# Designing an antibody Fv against a Cereibacter glyoxalase family protein

Our target was a glyoxalase family protein from Cereibacter: MIDQCSLHVTDLERSRCFYDAALGRLGIPTGRAARSGVHWVGDGVEAFSINEIRSGRNARQVREAHLAFVARSRPAVDAFHAAALRAGGRNDREPGLRPEYHPNYYAALVLDPDGHRIEAVCHTPD

Our starting Fv, with its heavy (HC) and light (LC) chains each numbered sequentially, was: VH: QVQLQESGPGLVAPSQSLSITCTVSGFISTFYADNWVRQPPGKGLEWLGMIATFGNKEYNSALKSRLSISKDNSKSQVFLKMNSLHTDDTARYYCAREDDLGMEYWGQGTTVTVSS VL: DIVLTQSPASLSASVGETVTITCRASGNARDLLAWYQQKQGKSPQLLVYYTDELADGVPSRFSGSGSGTQYSLKINSLQPDDFGSYYCQHGYLPLTFGGGTKLEIK

The predicted pose of the binder on its target:
Amino acid sequence: MIDQCSLHVTDLERSRCFYDAALGRLGIPTGRAARSGVHWVGDGVEAFSINEIRSGRNARQVREAHLAFVARSRPAVDAFHAAALRAGGRNDREPGLRPEYHPNYYAALVLDPDGHRIEAVCHTPD
Amino acid sequence: QVQLQESGPGLVAPSQSLSITCTVSGFISTFYADNWVRQPPGKGLEWLGMIATFGNKEYNSALKSRLSISKDNSKSQVFLKMNSLHTDDTARYYCAREDDLGMEYWGQGTTVTVSS
Amino acid sequence: DIVLTQSPASLSASVGETVTITCRASGNARDLLAWYQQKQGKSPQLLVYYTDELADGVPSRFSGSGSGTQYSLKINSLQPDDFGSYYCQHGYLPLTFGGGTKLEIK
């Protein structure tokens, strides 16, 4: 369904460091630099990237997004959250069940350095 | 290949301030968190705080009012400042780099004695 | 803040024995539990992180386990080099260390 997702960030190296740390706990390899951004490969597809928008009027137009990544286990959700907080993220929601979505929805949310809401979610029963 | 080296004052009088520098060499990853940990003579380890790659910080809750952690990326240095010293602050002070949810790299530590 | 209680505070064992050190957390540690070894006069060394992942170069006779509030470090077939102090550490900010366990030769 979704072929690619890209986020705008204000400091490419800061955000690369954040996503390498957070997504690494989900089993995603270190991102690869490209002409204007950094790309991460999931399941053999470069489905996620970040691209820098420098300071000025365009930087003030960066809007928060909400993106959720699949985690293979509940411990991976917990590790994602801890690693993201160390890498410059801010807590949005601690790891836990979210039965309002379904009984096995286990997720954590952080804000990236630009205020994008980044979630890891595990759907499998524990 | 990552190496950490602490440099501190050795002897400091009570009520004064402590300043310690950690110099880091070598590179292993694009993300890390640098931690300060102390160990009083004959006692256990106590975490003091951390500063991560891009400046985000956290402190030991009990010591937070006396601590300041900062860094200078151009010199690959991390700094610990502790104010209002007591003799109970006598300890070996370590810096340690966390790479992936564990403090994998430690300096040798520097001993600070708080005494008149 | 999570408080970590290690037990035993000290123990004596002989080379070749198997020992288990425990770390109890005052709240759910979410598997974010590390173990460090400190030999007399040396800096701490990471053994285990994330409950059961061995750090590089750590022999497989070390193993970590646990979940929730109960965690353990097991050392199979003790070697002379294994004597020293062991600390658990909770990895959810703010970080905390256990009080330590001193492992002495019998």

Every structure and binding outcome here was predicted by computation, and none has been checked by experiment.

## Candidate 1: HC D100E, LC R30K and LC L95D

We began with three replacements. HC D100 had formed a salt bridge with target R25. LC R30 had rested against target D78 and P95, hydrogen bonding to the proline's backbone, while LC L95 had only grazed target R86.

After these replacements, the binder showed a predicted loss in affinity relative to the starting design. No reliable pose emerged, so we had no contacts to explain the loss, and the starting design stayed.

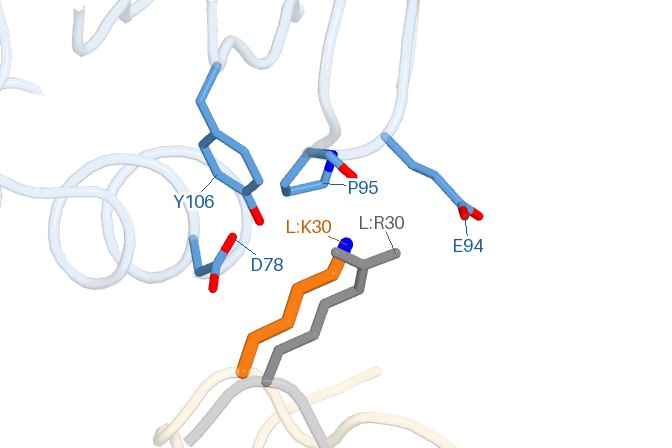
LC R30K is overlaid on the earlier pose near target D78 and P95, with the old side chain gray, the new one orange and target residues blue. Dashes in these pictures mark polar contacts in a single prediction; the text counts only contacts that most of the models share.

## Candidate 2: HC F54L and HC N56S

HC F54 had lain against target E13, R14 and C17. HC N56 had touched target G88 and hydrogen bonded to the backbone of L85 and R86.

Relative to the starting design, this candidate was predicted to bind worse, and was dropped. Its placement was uncertain, though the smaller side chains may have fallen short of their old partners.

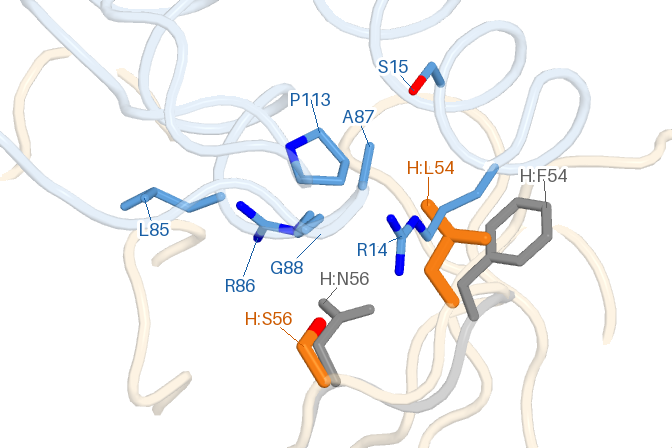
HC F54L and HC N56S are overlaid on the earlier pose near target R14, L85, R86 and G88.

## Candidate 3: HC D100N and LC D31T

Here two aspartates became neutral: HC D100, the salt bridge partner of target R25, and LC D31, which had just brushed target P75.

Predicted binding went up sharply, making this the best design so far. Yet HC N100 hardly touched target R25, and LC T31 remained marginal. LC Y50 gave up its contacts with target P75 and gained a hydrogen bond to R25. That bond, or the reduced negative charge, may have helped, and the salt bridge was evidently dispensable.

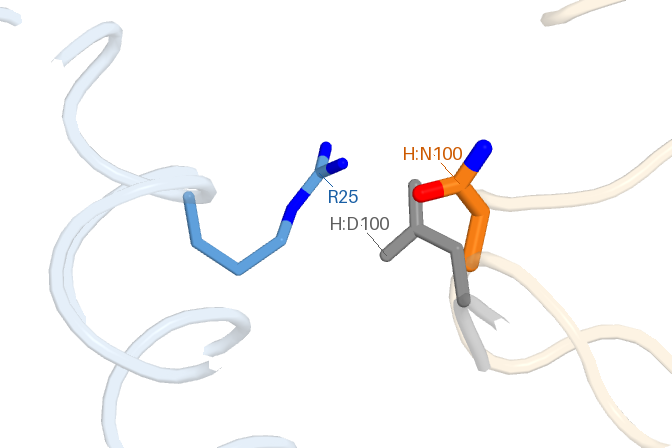
HC D100N is shown beside target R25.

## Candidate 4: HC F31V and LC R30K

In our updated design, HC F31 had leaned on target R86 and A87. LC R30 still contacted target D78 and P95, including the backbone hydrogen bond.

As a result of these replacements, computed affinity was lost, and we kept neither. HC V31 touched target C17, A21 and A87 but missed R86, LC K30 lacked the hydrogen bond, and HC L101 left target A83. Poorer packing around target R86 was one plausible cause.

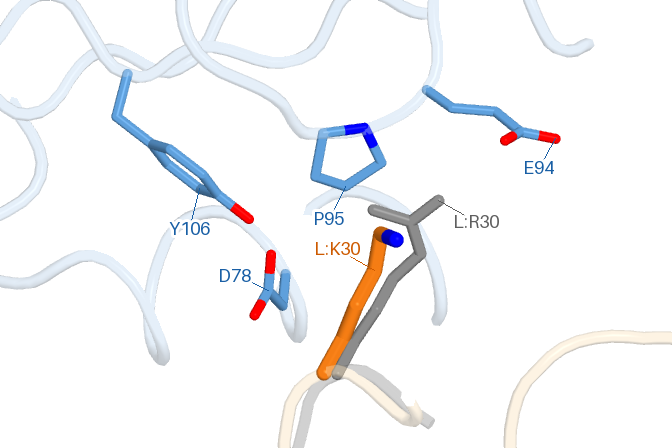
LC R30K is shown with target D78, E94, P95 and Y106.

## Candidate 5: HC N56Q and HC L101V

HC N56 had hydrogen bonded to the target backbone at L85 and R86, and HC L101 had covered target A82, A83 and R86.

Modelled binding after these replacements: reduced, so candidate 3 stood. HC Q56 only skimmed the target, and HC V101 made no lasting contact. Glutamine was perhaps too long for the backbone bonds, and valine too short to reach the helix.

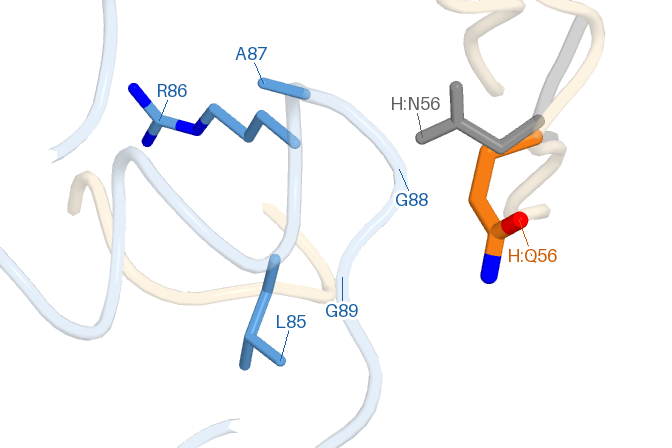
HC N56Q is shown along target residues L85 to G89.

## Candidate 6: HC E104Q, LC R30K and LC G91L

HC E104 had made no stable target contact, LC R30 had held target D78 and P95, and the backbone of LC G91 had hydrogen bonded to target R86.

After these replacements, the binder showed a predicted gain in affinity, and all three were carried forward. HC Q104 stayed out of contact, LC K30 touched only target D78, and LC L91 kept the backbone bond. Nearby, LC L32, Y92 and L93 gained packing against target D78, L85 and R86, respectively. A snugger light chain may have helped, but no single replacement could take the credit.

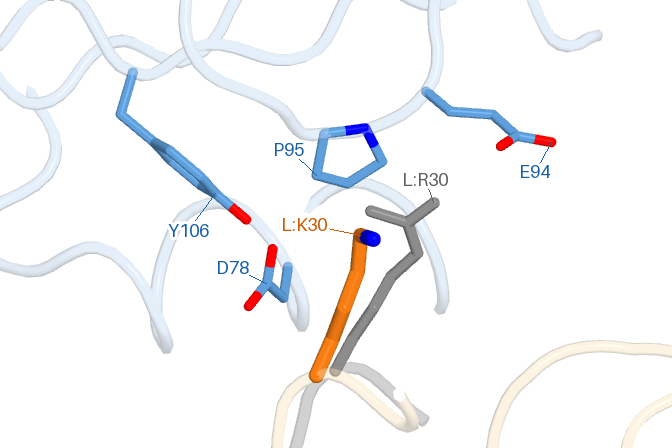
LC R30K is shown near target D78 and P95.

## Candidate 7: LC D52S and LC Y92A

LC D52 had no consistent partner on the target. LC Y92, by contrast, had hydrogen bonded to target H81 and pressed against H81, A82 and L85.

Relative to the best design so far, this pair was predicted to bind better, and both were kept. LC S52 remained out of contact, and LC A92 merely grazed target R86. The contacts did not explain the gain, although losing another negative charge might have contributed.

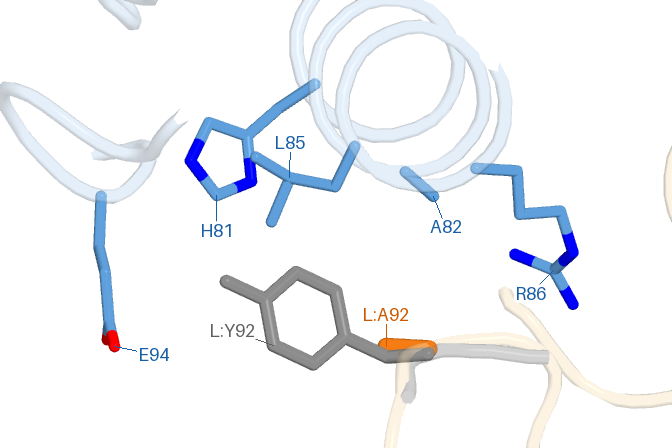
LC Y92A is shown with target H81, A82, L85 and R86.

## Candidate 8: HC T53R

This time just one residue changed. HC T53 had sat against target C17.

With arginine there, predicted binding went up, giving us a new best design so far. HC R53 formed a salt bridge with target E13, and HC M50 gained contact with target R86. The likely reason was that the long, positive side chain reached a carboxylate that threonine could not.

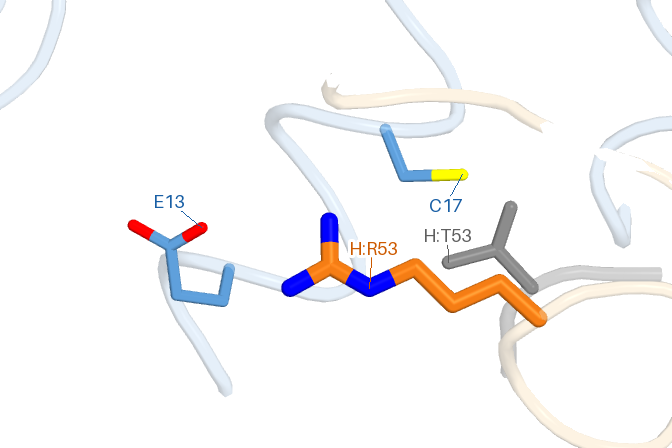
HC T53R is shown with target E13 and C17.

## Candidate 9: LC L32V

LC L32 had spanned target D78, A79 and A82.

As a result of this replacement, computed affinity was neither clearly gained nor lost, so leucine stayed. Valine retained target D78 and A82 but missed A79. Elsewhere, HC R53 lost its salt bridge and HC M50 its contact, while HC N100 traded its hydrogen bond with target R25 for bonds to R86 and the A21 backbone. These shifts may have cancelled out.

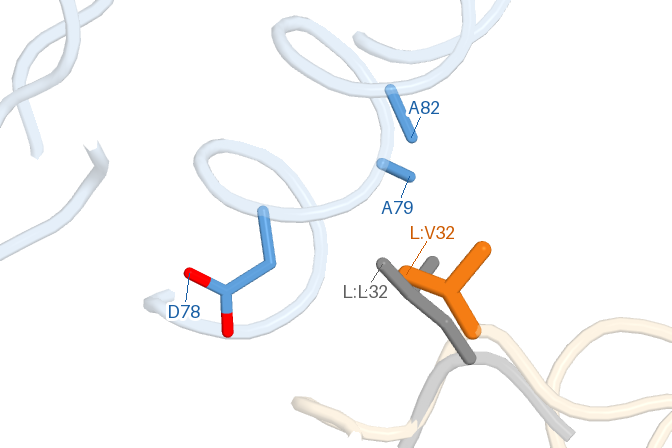
LC L32V is shown against target D78, A79 and A82.

## Candidate 10: HC F54K, LC Y50F and LC L91D

HC F54 had covered target E13, R14 and C17. LC Y50 had touched target A79 and hydrogen bonded to R25, and LC L91 had bonded through its backbone to target R86.

Expected binding after these replacements: greatly reduced, and none was kept. Without a trustworthy pose, we could only speculate. Lysine may have been repelled by target R14, and aspartate may have been costly to bury. Phenylalanine also lacked tyrosine's hydrogen bonding hydroxyl.

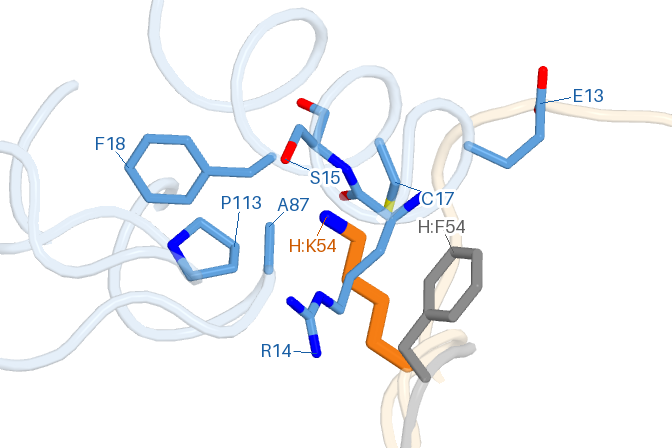
HC F54K is overlaid on the earlier pose near target E13, R14 and C17.

## Candidate 11: LC L32Y and LC L95F

Two leucines became aromatic. LC L32 had rested on target D78, A79 and A82, whereas LC L95 had scarcely reached target R86.

After these replacements, the binder showed a large predicted loss in affinity, and candidate 8 remained our reference. The complex could not be modelled with confidence. Possibly one or both rings were too bulky to fit against the target helix.

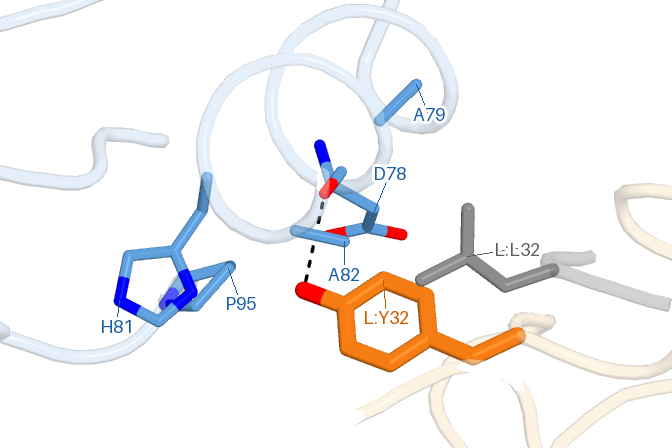
LC L32Y is shown with target D78, A79, H81 and A82.

## Candidate 12: LC Y50L

LC Y50 had lain against target R25 and A79, with a hydrogen bond to the arginine.

Relative to the best design so far, this candidate was predicted to bind about the same, so tyrosine stayed. LC L50 touched only target A79, which HC L101 now also reached, while HC M50 lost target R86. The tyrosine's hydrogen bond therefore seemed inessential.

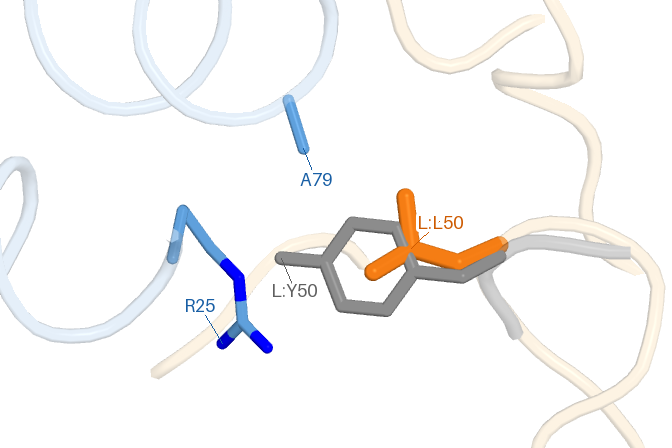
LC Y50L is shown with target R25 and A79.

## Candidate 13: HC F31L, HC N100F and LC L91I

HC F31 had bridged target C17, A21, R86 and A87. HC N100 by now hydrogen bonded to target R25, and LC L91 had its backbone bond to target R86.

Predicted binding went down, and the candidate was set aside. HC L31 touched target C17, D20 and A21. HC F100 contacted target A21, R86 and A87, and both its backbone and that of LC I91 bonded to R86. However, HC T30 and N56 lost their hydrogen bonds to target D20 and R86, respectively, which may have outweighed the new packing.

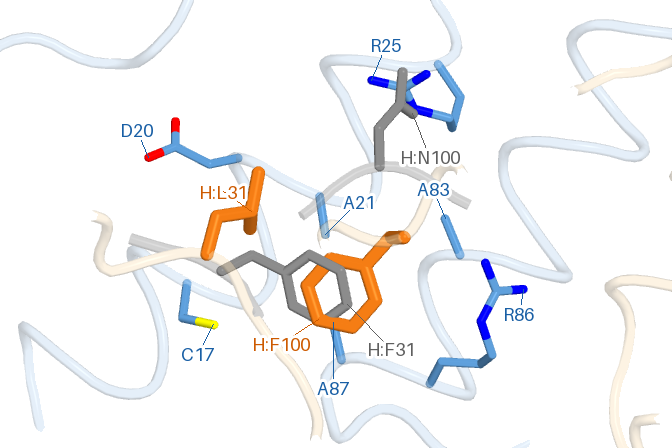
HC F31L and HC N100F are shown with target C17, D20, A21, R25 and R86.

## Candidate 14: LC L32T, LC L91W and LC L93I

LC L32 had contacted target D78, A79 and A82. LC L91 and L93 had both engaged target R86, through a backbone bond and packing, respectively.

As a result of these replacements, much predicted affinity was lost, and we kept none. LC T32 missed target A79, and LC I93 added L85. LC W91 covered target A82, A83 and R86 but lost its backbone bond. HC N35 gained a bond to target R86, while HC N100 lost its bond to R25. Tellingly, HC L101 left target A82 and A83, suggesting that tryptophan had displaced it.

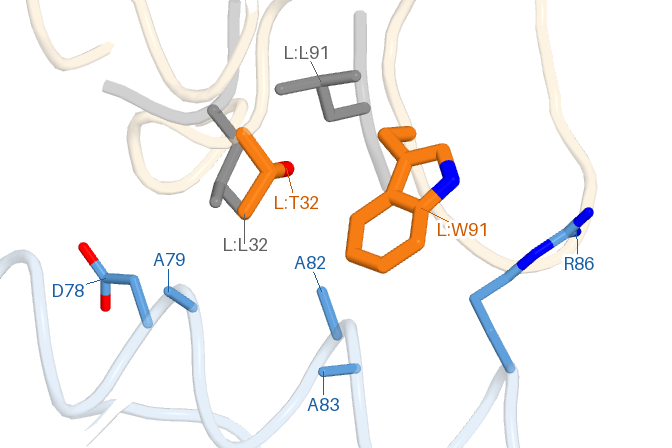
LC L32T and LC L91W are shown with target D78, A79, A82, A83 and R86.

## Candidate 15: HC A52S and LC L32K

HC A52 had only brushed target R86, and LC L32 had sat on target D78, A79 and A82.

Modelled binding after these replacements: greatly reduced, so both were dropped. There was no dependable pose to inspect, but charged lysine may have suited the target's alanines poorly, even with D78 nearby.

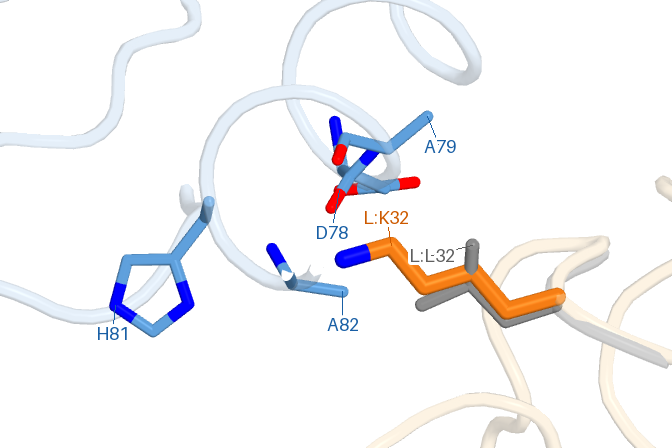
LC L32K is overlaid on the earlier pose near target D78, A79 and A82.

## What the predictions favored

The best design overall was candidate 8, with a confidently modelled interface and far better predicted binding than the start. It carried HC T53R, D100N and E104Q, together with LC R30K, D31T, D52S, G91L and Y92A.

Its sequence was: VH: QVQLQESGPGLVAPSQSLSITCTVSGFISTFYADNWVRQPPGKGLEWLGMIARFGNKEYNSALKSRLSISKDNSKSQVFLKMNSLHTDDTARYYCAREDNLGMQYWGQGTTVTVSS VL: DIVLTQSPASLSASVGETVTITCRASGNAKTLLAWYQQKQGKSPQLLVYYTSELADGVPSRFSGSGSGTQYSLKINSLQPDDFGSYYCQHLALPLTFGGGTKLEIK

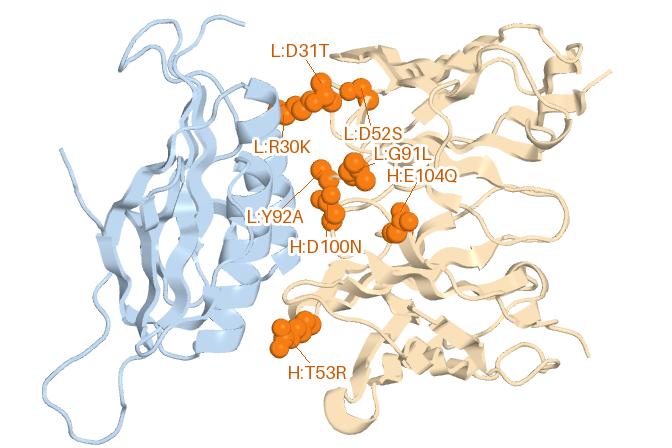
The final complex is shown with the target pale blue, the binder pale orange and side chains that differ from the start as orange spheres.

So what did this target want? The predictions favored surrounding target R86 with a salt bridge from HC E98, hydrogen bonds from HC N56 and the LC 91 backbone, and nonpolar packing from HC F31, HC L101 and LC L93. The target's A79, A82 and A83 suited moderately sized aliphatic side chains: leucine at HC 101, and leucine or valine at LC 32.

Along the other target helix, the favored arrangement had phenylalanines at HC 31 and 54, HC T30 bonding to target D20, and neutral asparagine at HC 100 near target R25. Arginine at HC 53, facing target E13, was the only gain traced to a single replacement. LC 50 accepted tyrosine or leucine, and LC 92 needed no ring.

Every predicted improvement removed negative charge or added positive charge, but location seemed to matter, since candidates with lysine at HC 54 or LC 32 fared badly. The predictions also argued against tyrosine at LC 32, tryptophan or aspartate at LC 91, resizing HC N56, and shrinking HC F31, F54 or L101. Those cautions all came from combined replacements, so each remained an inference.